Nanobody mutations against a DUF7696 family protein from Geminicoccus

Target sequence: MTGIKVRSELSDEPVDIYSEAWRHECECRYVLDGLHSKESRNRWLYGSPDGAQPADGNFPRGCVAKIRGVEAADRIKAGVLDIIQSRKTRAAASS

Starting nanobody, numbered sequentially along the chain: DVQLVESGGGLVQPGGSLRLSCAASESILRYGRMAWYRQGPGEQRELVAVIRSTGNTKYADSVKGRFTISRDNAKNMVYLLMSNLRPEDTAVYYCNRYDEGPWGQGTQVTVSS

All structures and binding effects here are predictions; none of these nanobodies has been made or tested.

1. What does Y31F do in the binder's CDR1? Result: The modelled interface is essentially unchanged, and the starting design remains the current lead. Tyr31 only grazes target Leu81, and phenylalanine similarly brushes Ala78 and Leu81. The hydroxyl seems to contribute little here.

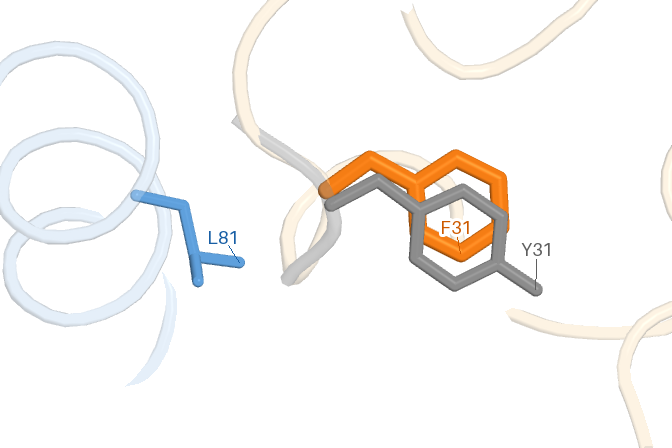
Y31F beside target Leu81, with the old side chain gray, the new one orange and target residues blue, as in all close-ups. These views use one predicted model apiece and draw its polar contacts as dashes; the text counts only contacts that most of the models share.

2. How does T54Y, in CDR2, fare? Result: It brings a large predicted loss. Binder Thr54 rests against target Leu10 and Ser11, whereas the tyrosine variant has no reliable binding pose. The ring may be too bulky for this spot.

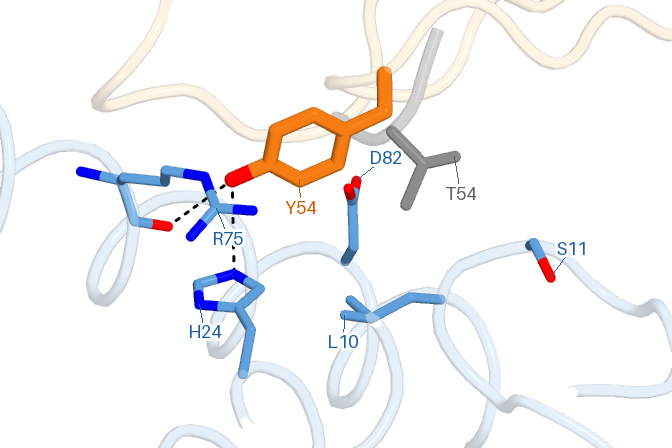
T54Y with target Leu10, Ser11, His24, Arg75 and Asp82.

3. What follows from R52S, also in CDR2? Result: The modelled interface deteriorates sharply. Binder Arg52 hydrogen-bonds to the target's Glu9 and Leu10 backbone and to Ser86, and lies against Ser11 and Asp82, linking a loop to a helix. The serine variant cannot be placed with confidence, plausibly because so short a side chain leaves that space empty.

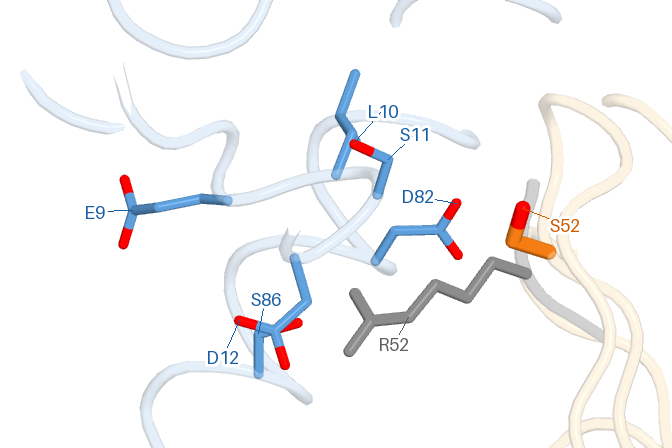
R52S with target Glu9, Leu10, Ser11, Asp12, Asp82 and Ser86.

4. What is the effect of R30Y in CDR1? Result: A predicted loss. Binder Arg30 forms a salt bridge with target Asp74, touches Tyr46 and hydrogen-bonds to the Gly51 backbone, though it sits near the like-charged Lys77. Tyrosine instead leans on Lys77 and hydrogen-bonds to Gln53, while CDR2 contacts rearrange. Relieving the repulsion apparently does not repay the loss of arginine's interactions.

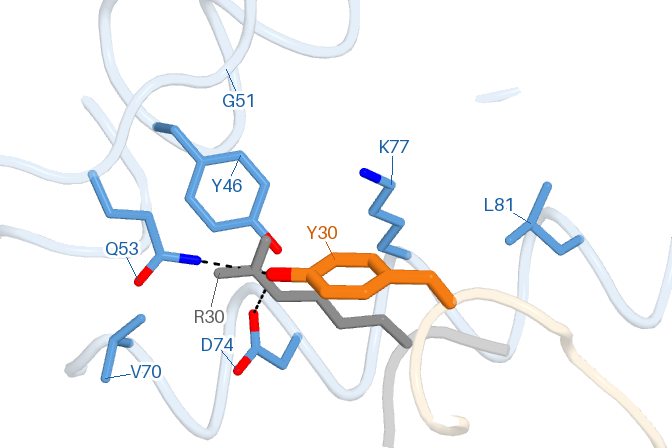
R30Y among target residues including Tyr46, Gly51, Gln53, Asp74 and Lys77.

5. What happens with T54I in CDR2? Result: The modelled interface improves, and this variant becomes the current lead. Threonine touches target Leu10 and Ser11; isoleucine concentrates on Leu10. Nearby, binder Arg52 leaves Ser11 and gains salt bridges to Asp12 and Asp82, while binder Asn56 loses its hydrogen bond to Glu13. A branched hydrophobic side chain probably suits the leucine without the bulk of tyrosine.

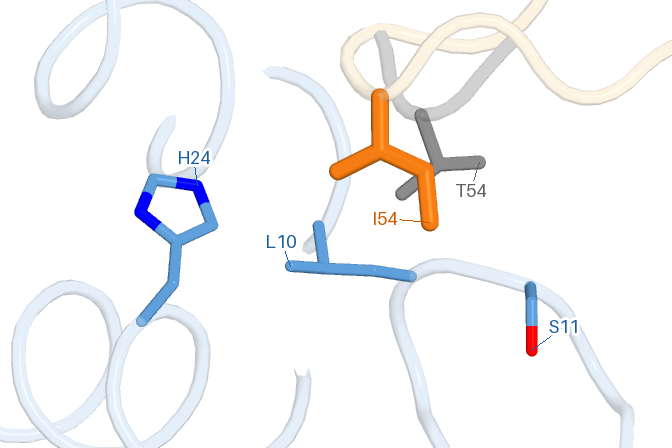
T54I with target Leu10, Ser11 and His24.

6. How does the current lead respond to R33K in CDR1? Result: The predicted loss is large. Binder Arg33 makes a salt bridge with target Asp82, hydrogen-bonds to that residue's backbone and to Ser86, and lies along Gln85. With lysine, no dependable pose emerges. Charge alone seems insufficient: arginine's flat guanidinium group can engage several partners in a way that lysine's amine cannot.

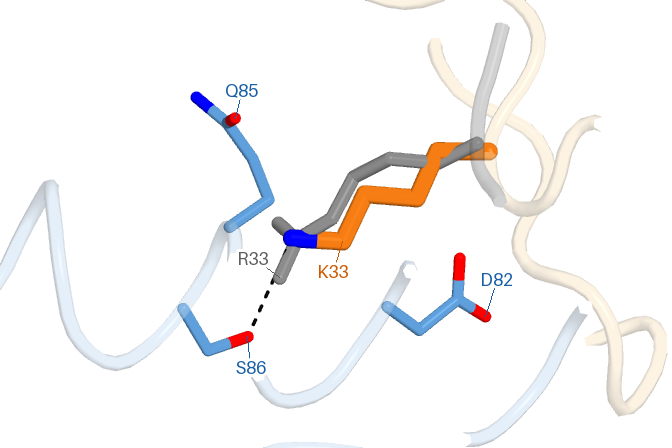
R33K with target Asp82, Gln85 and Ser86.

7. What comes of L29S in CDR1? Result: Predicted binding holds steady, and the mutation is not kept. Serine touches target Asp74 just as leucine does. Binder Arg33 gains a backbone hydrogen bond to Asp82, while binder Arg52 gives up some contact with Glu9, Leu10 and Asp82. Leucine's hydrophobic bulk appears unnecessary beside an aspartate.

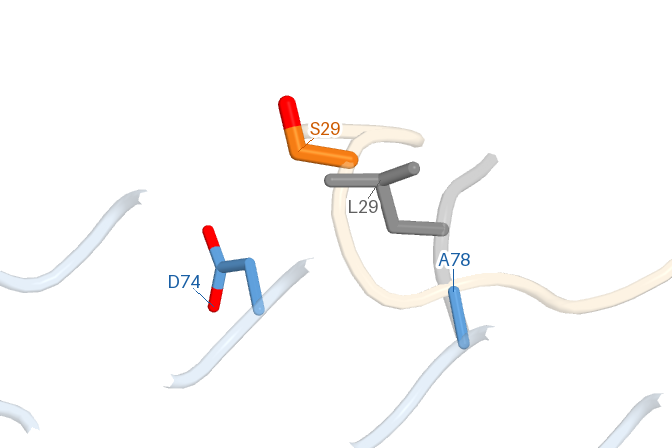
L29S with target Asp74 and Ala78.

8. Does Y98F, in CDR3, make a difference? Result: The modelled interface neither improves nor deteriorates appreciably, so Tyr98 stays. In the current lead, tyrosine only skims target Gln85. Phenylalanine sits more closely against it, but neither that contact nor the hydroxyl seems to matter much.

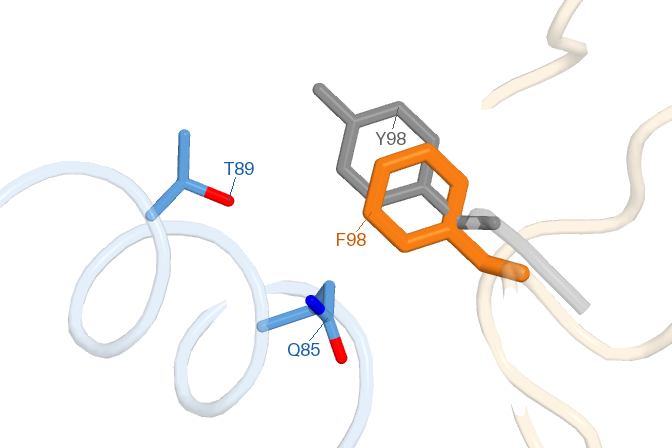
Y98F with target Gln85 and Thr89.

9. What about L29S/Y98P, in CDR1 and CDR3? Result: A predicted gain, and both mutations pass into the current lead. Ser29 keeps the contact with target Asp74, and Pro98, like tyrosine, hardly reaches Gln85. Elsewhere in the binder, Asp99 gains a hydrogen bond to Gln85, Arg33 adds a backbone hydrogen bond to Asp82, Arg30 is no longer close to Lys77's charge, and Arg52 trades some contacts for one with Ser11. Since L29S alone was neutral, proline probably contributes, perhaps by shaping CDR3, though it may need the serine too.

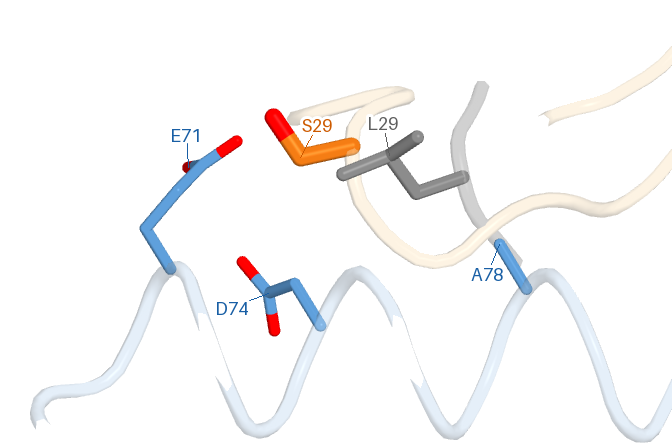
L29S, from the L29S/Y98P pair, with target Glu71, Asp74 and Ala78.

10. How does S29F/R52N, in CDR1 and CDR2, compare? Result: The modelled interface deteriorates. Unlike serine, Phe29 has no stable contact with the target. Asn52 keeps arginine's hydrogen bond to the target's Leu10 backbone and touches Asp82, but lacks the Asp12 salt bridge and the Ser86 hydrogen bond. The binder shifts, and its Arg30 loses hold of Tyr46 and Gly51. Asparagine may be too short, but either mutation could be responsible.

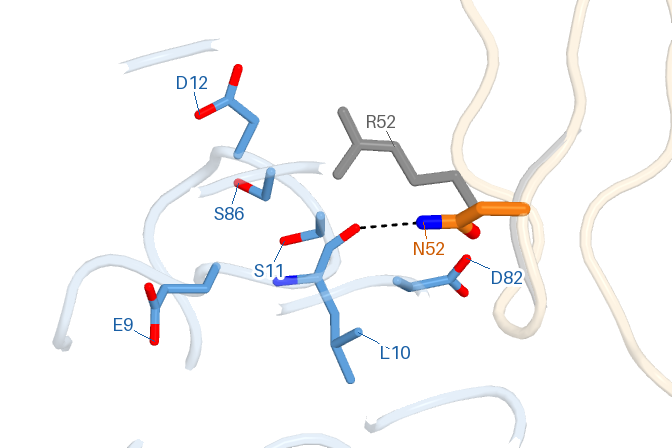
R52N, from the S29F/R52N pair, with target Glu9, Leu10, Ser11, Asp12, Asp82 and Ser86.

11. What does R33D/R52K do across CDR1 and CDR2? Result: Predicted binding suffers a large loss. Asp33 retains a backbone hydrogen bond to target Asp82, but puts a negative charge beside it where arginine had a salt bridge. Lys52 keeps the salt bridge to target Asp12 and none of arginine's other contacts. The charge reversal is a likely cause, although this pair cannot separate the two effects.

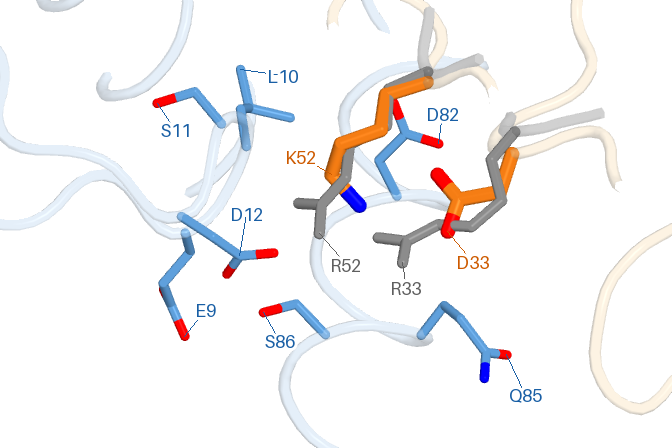
R33D/R52K among target residues including Leu10, Asp12, Asp82, Gln85 and Ser86.

12. What happens with P98F in CDR3? Result: There is a predicted loss. Phenylalanine makes fuller contact with target Gln85 than proline does, and binder Arg52 gains contacts with Glu9 and Asp82. However, the hydrogen bonds from binder Asp99 to Gln85 and from the binder's Arg33 backbone to Asp82 disappear. This supports the idea that proline helps through loop shape more than through direct contact.

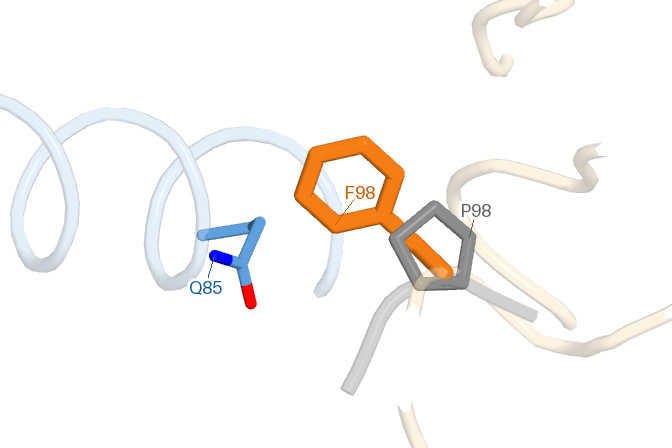
P98F beside target Gln85.

13. How is Y31H received in CDR1? Result: The modelled interface stays much the same, and Tyr31 is retained. Histidine, like tyrosine, makes only glancing contact with target Ala78 and Leu81. With phenylalanine also neutral, this position seems indifferent to the kind of ring it carries.

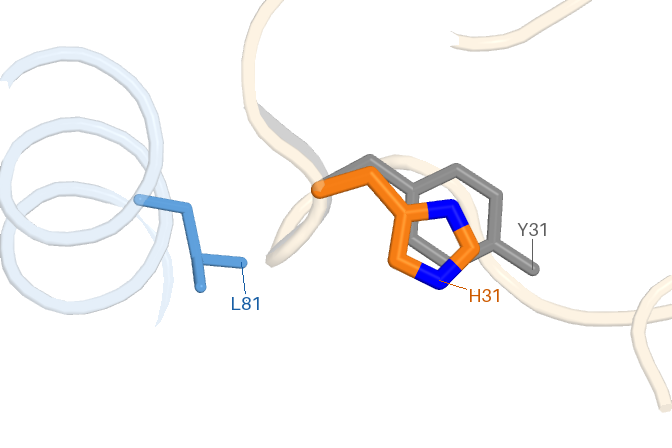
Y31H beside target Leu81.

14. And G32I, next door in CDR1? Result: A large predicted loss follows. Binder Gly32 lies just within reach of Ala78, Leu81 and Asp82 on the target helix, and the isoleucine variant yields no trustworthy pose. There may be no room for a side chain, or the loop may need a backbone shape that favors glycine.

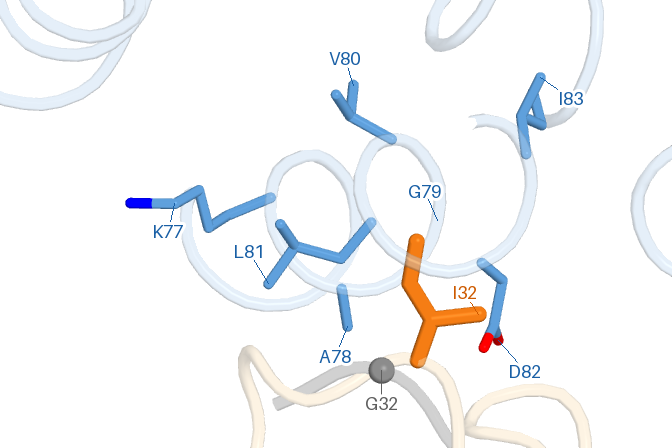
G32I laid onto the current lead's pose, with target residues Lys77 through Ile83.

15. What is the outcome of S29G/G32N, both in CDR1? Result: The modelled interface deteriorates severely. Gly29 only brushes target Asp74, Arg75 and Ala78, where serine rested on Asp74. Asn32 presses against Leu81 and Asp82, and the neighboring binder Arg33 loses its backbone-mediated hydrogen bonds with Asp82. Together with G32I, this suggests that a side chain at position 32 disturbs Arg33, though S29G may share the blame.

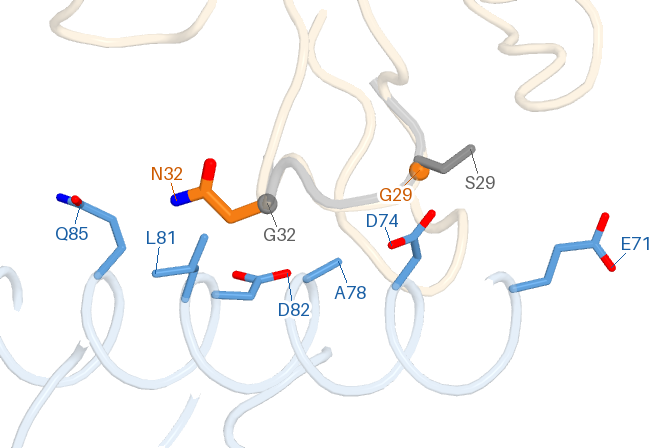
S29G/G32N with target Glu71, Asp74, Ala78, Leu81, Asp82 and Gln85.

16. What does D99N change in CDR3? Result: Predicted binding is about level, and Asp99 stays. Aspartate hydrogen-bonds to target Gln85, whereas asparagine only grazes it; binder Arg52 also loses touch with Ser11. That hydrogen bond therefore looks dispensable, and is unlikely to explain the benefit of Pro98 by itself.

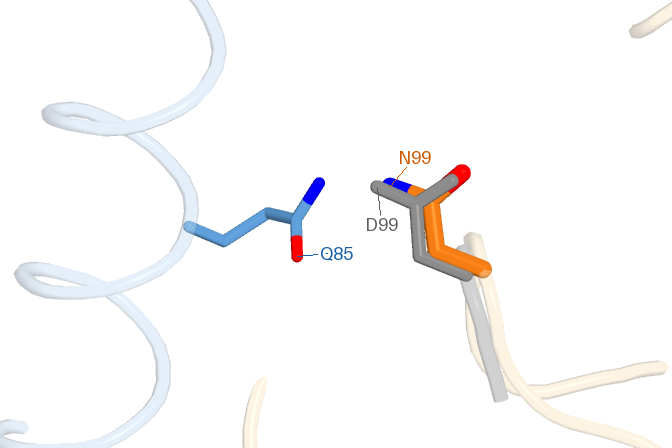
D99N beside target Gln85.

17. How does R52Y fare in CDR2? Result: It gives a predicted gain and joins the current lead. Tyrosine keeps arginine's contact with target Ser11 and Asp12 and replaces the Asp12 salt bridge with a hydrogen bond, giving up the bonds to Leu10 and Ser86. Binder Arg33 now forms a salt bridge with Asp12, and binder Asn56 touches and hydrogen-bonds to Glu13. A large ring with a polar tip seems to fill the space that serine could not, while letting Arg33 supply the charge.

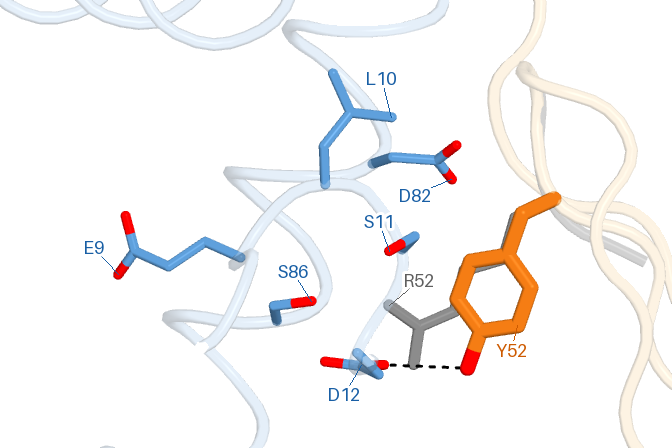
R52Y with target Glu9, Leu10, Ser11, Asp12, Asp82 and Ser86.

18. What comes of S29K/Y52L, in CDR1 and CDR2? Result: The modelled interface deteriorates, and neither mutation is kept. Lys29 touches target Asp74 as serine does, without forming a salt bridge. Leu52 lies against Leu10 and Ser11 but lacks tyrosine's hydrogen bond to Asp12, and binder Arg33 loses its salt bridge there too. Binder Arg33 and Lys58 gain hydrogen bonds to the target backbone, evidently without making up the difference. The weaker hold on Asp12 is a plausible cause, but neither mutation was tried alone.

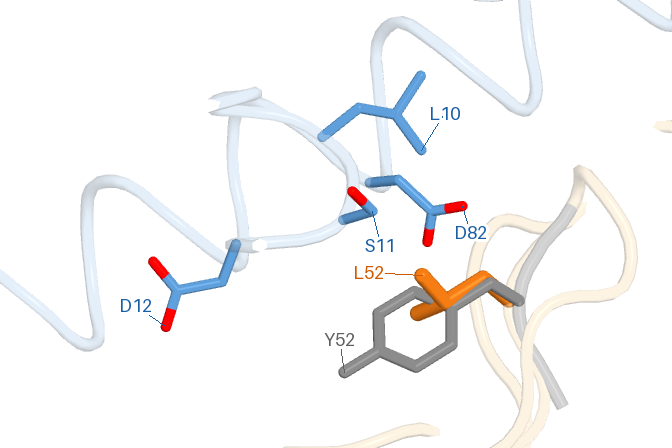
Y52L, from the S29K/Y52L pair, with target Leu10, Ser11, Asp12 and Asp82.

The best design overall is the lead from trial 17, carrying L29S/R52Y/T54I/Y98P. It shows a large predicted gain over the start, and its interface is modelled with confidence.

Final sequence: DVQLVESGGGLVQPGGSLRLSCAASESISRYGRMAWYRQGPGEQRELVAVIYSIGNTKYADSVKGRFTISRDNAKNMVYLLMSNLRPEDTAVYYCNRPDEGPWGQGTQVTVSS

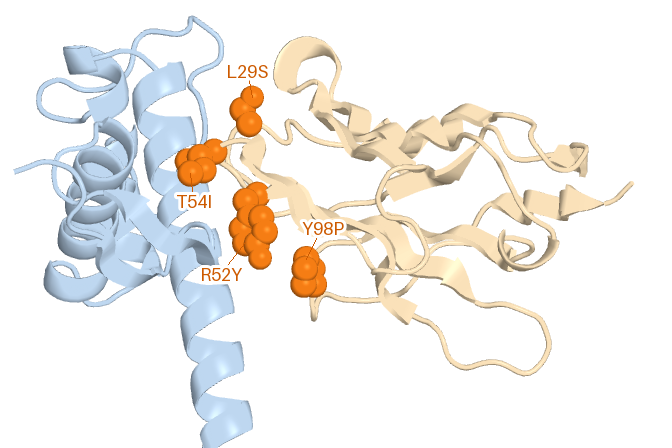
The whole final complex, with the target pale blue, the binder pale orange and the side chains that differ from the start as orange spheres.

What does this target want from a binder? The predictions favor one that grips both the helix running through Asp74 to Ser86 and the stretch from Leu10 to Glu13. On the helix, they favor arginine at binder position 30 for target Asp74, and arginine at 33, which pairs with both Asp82 and Asp12. Glycine is preferred at 32, close to the helix. Binder Ser53 also hydrogen-bonds to Asp82, though it was never varied.

Against the other stretch, the predictions favor a large side chain with a hydrogen-bonding tip at binder position 52, tyrosine ahead of arginine, and a compact hydrophobic one such as isoleucine at 54 for target Leu10. Binder Asn56 and Lys58 add polar contacts there, but their importance is untested. Proline is favored at 98, in company with Ser29, while positions 31 and 99 tolerate the conservative changes tried.

The predictions argue against replacing Arg33, even with lysine, adding a side chain at 32, shrinking position 52, or putting tyrosine at 30 or 54.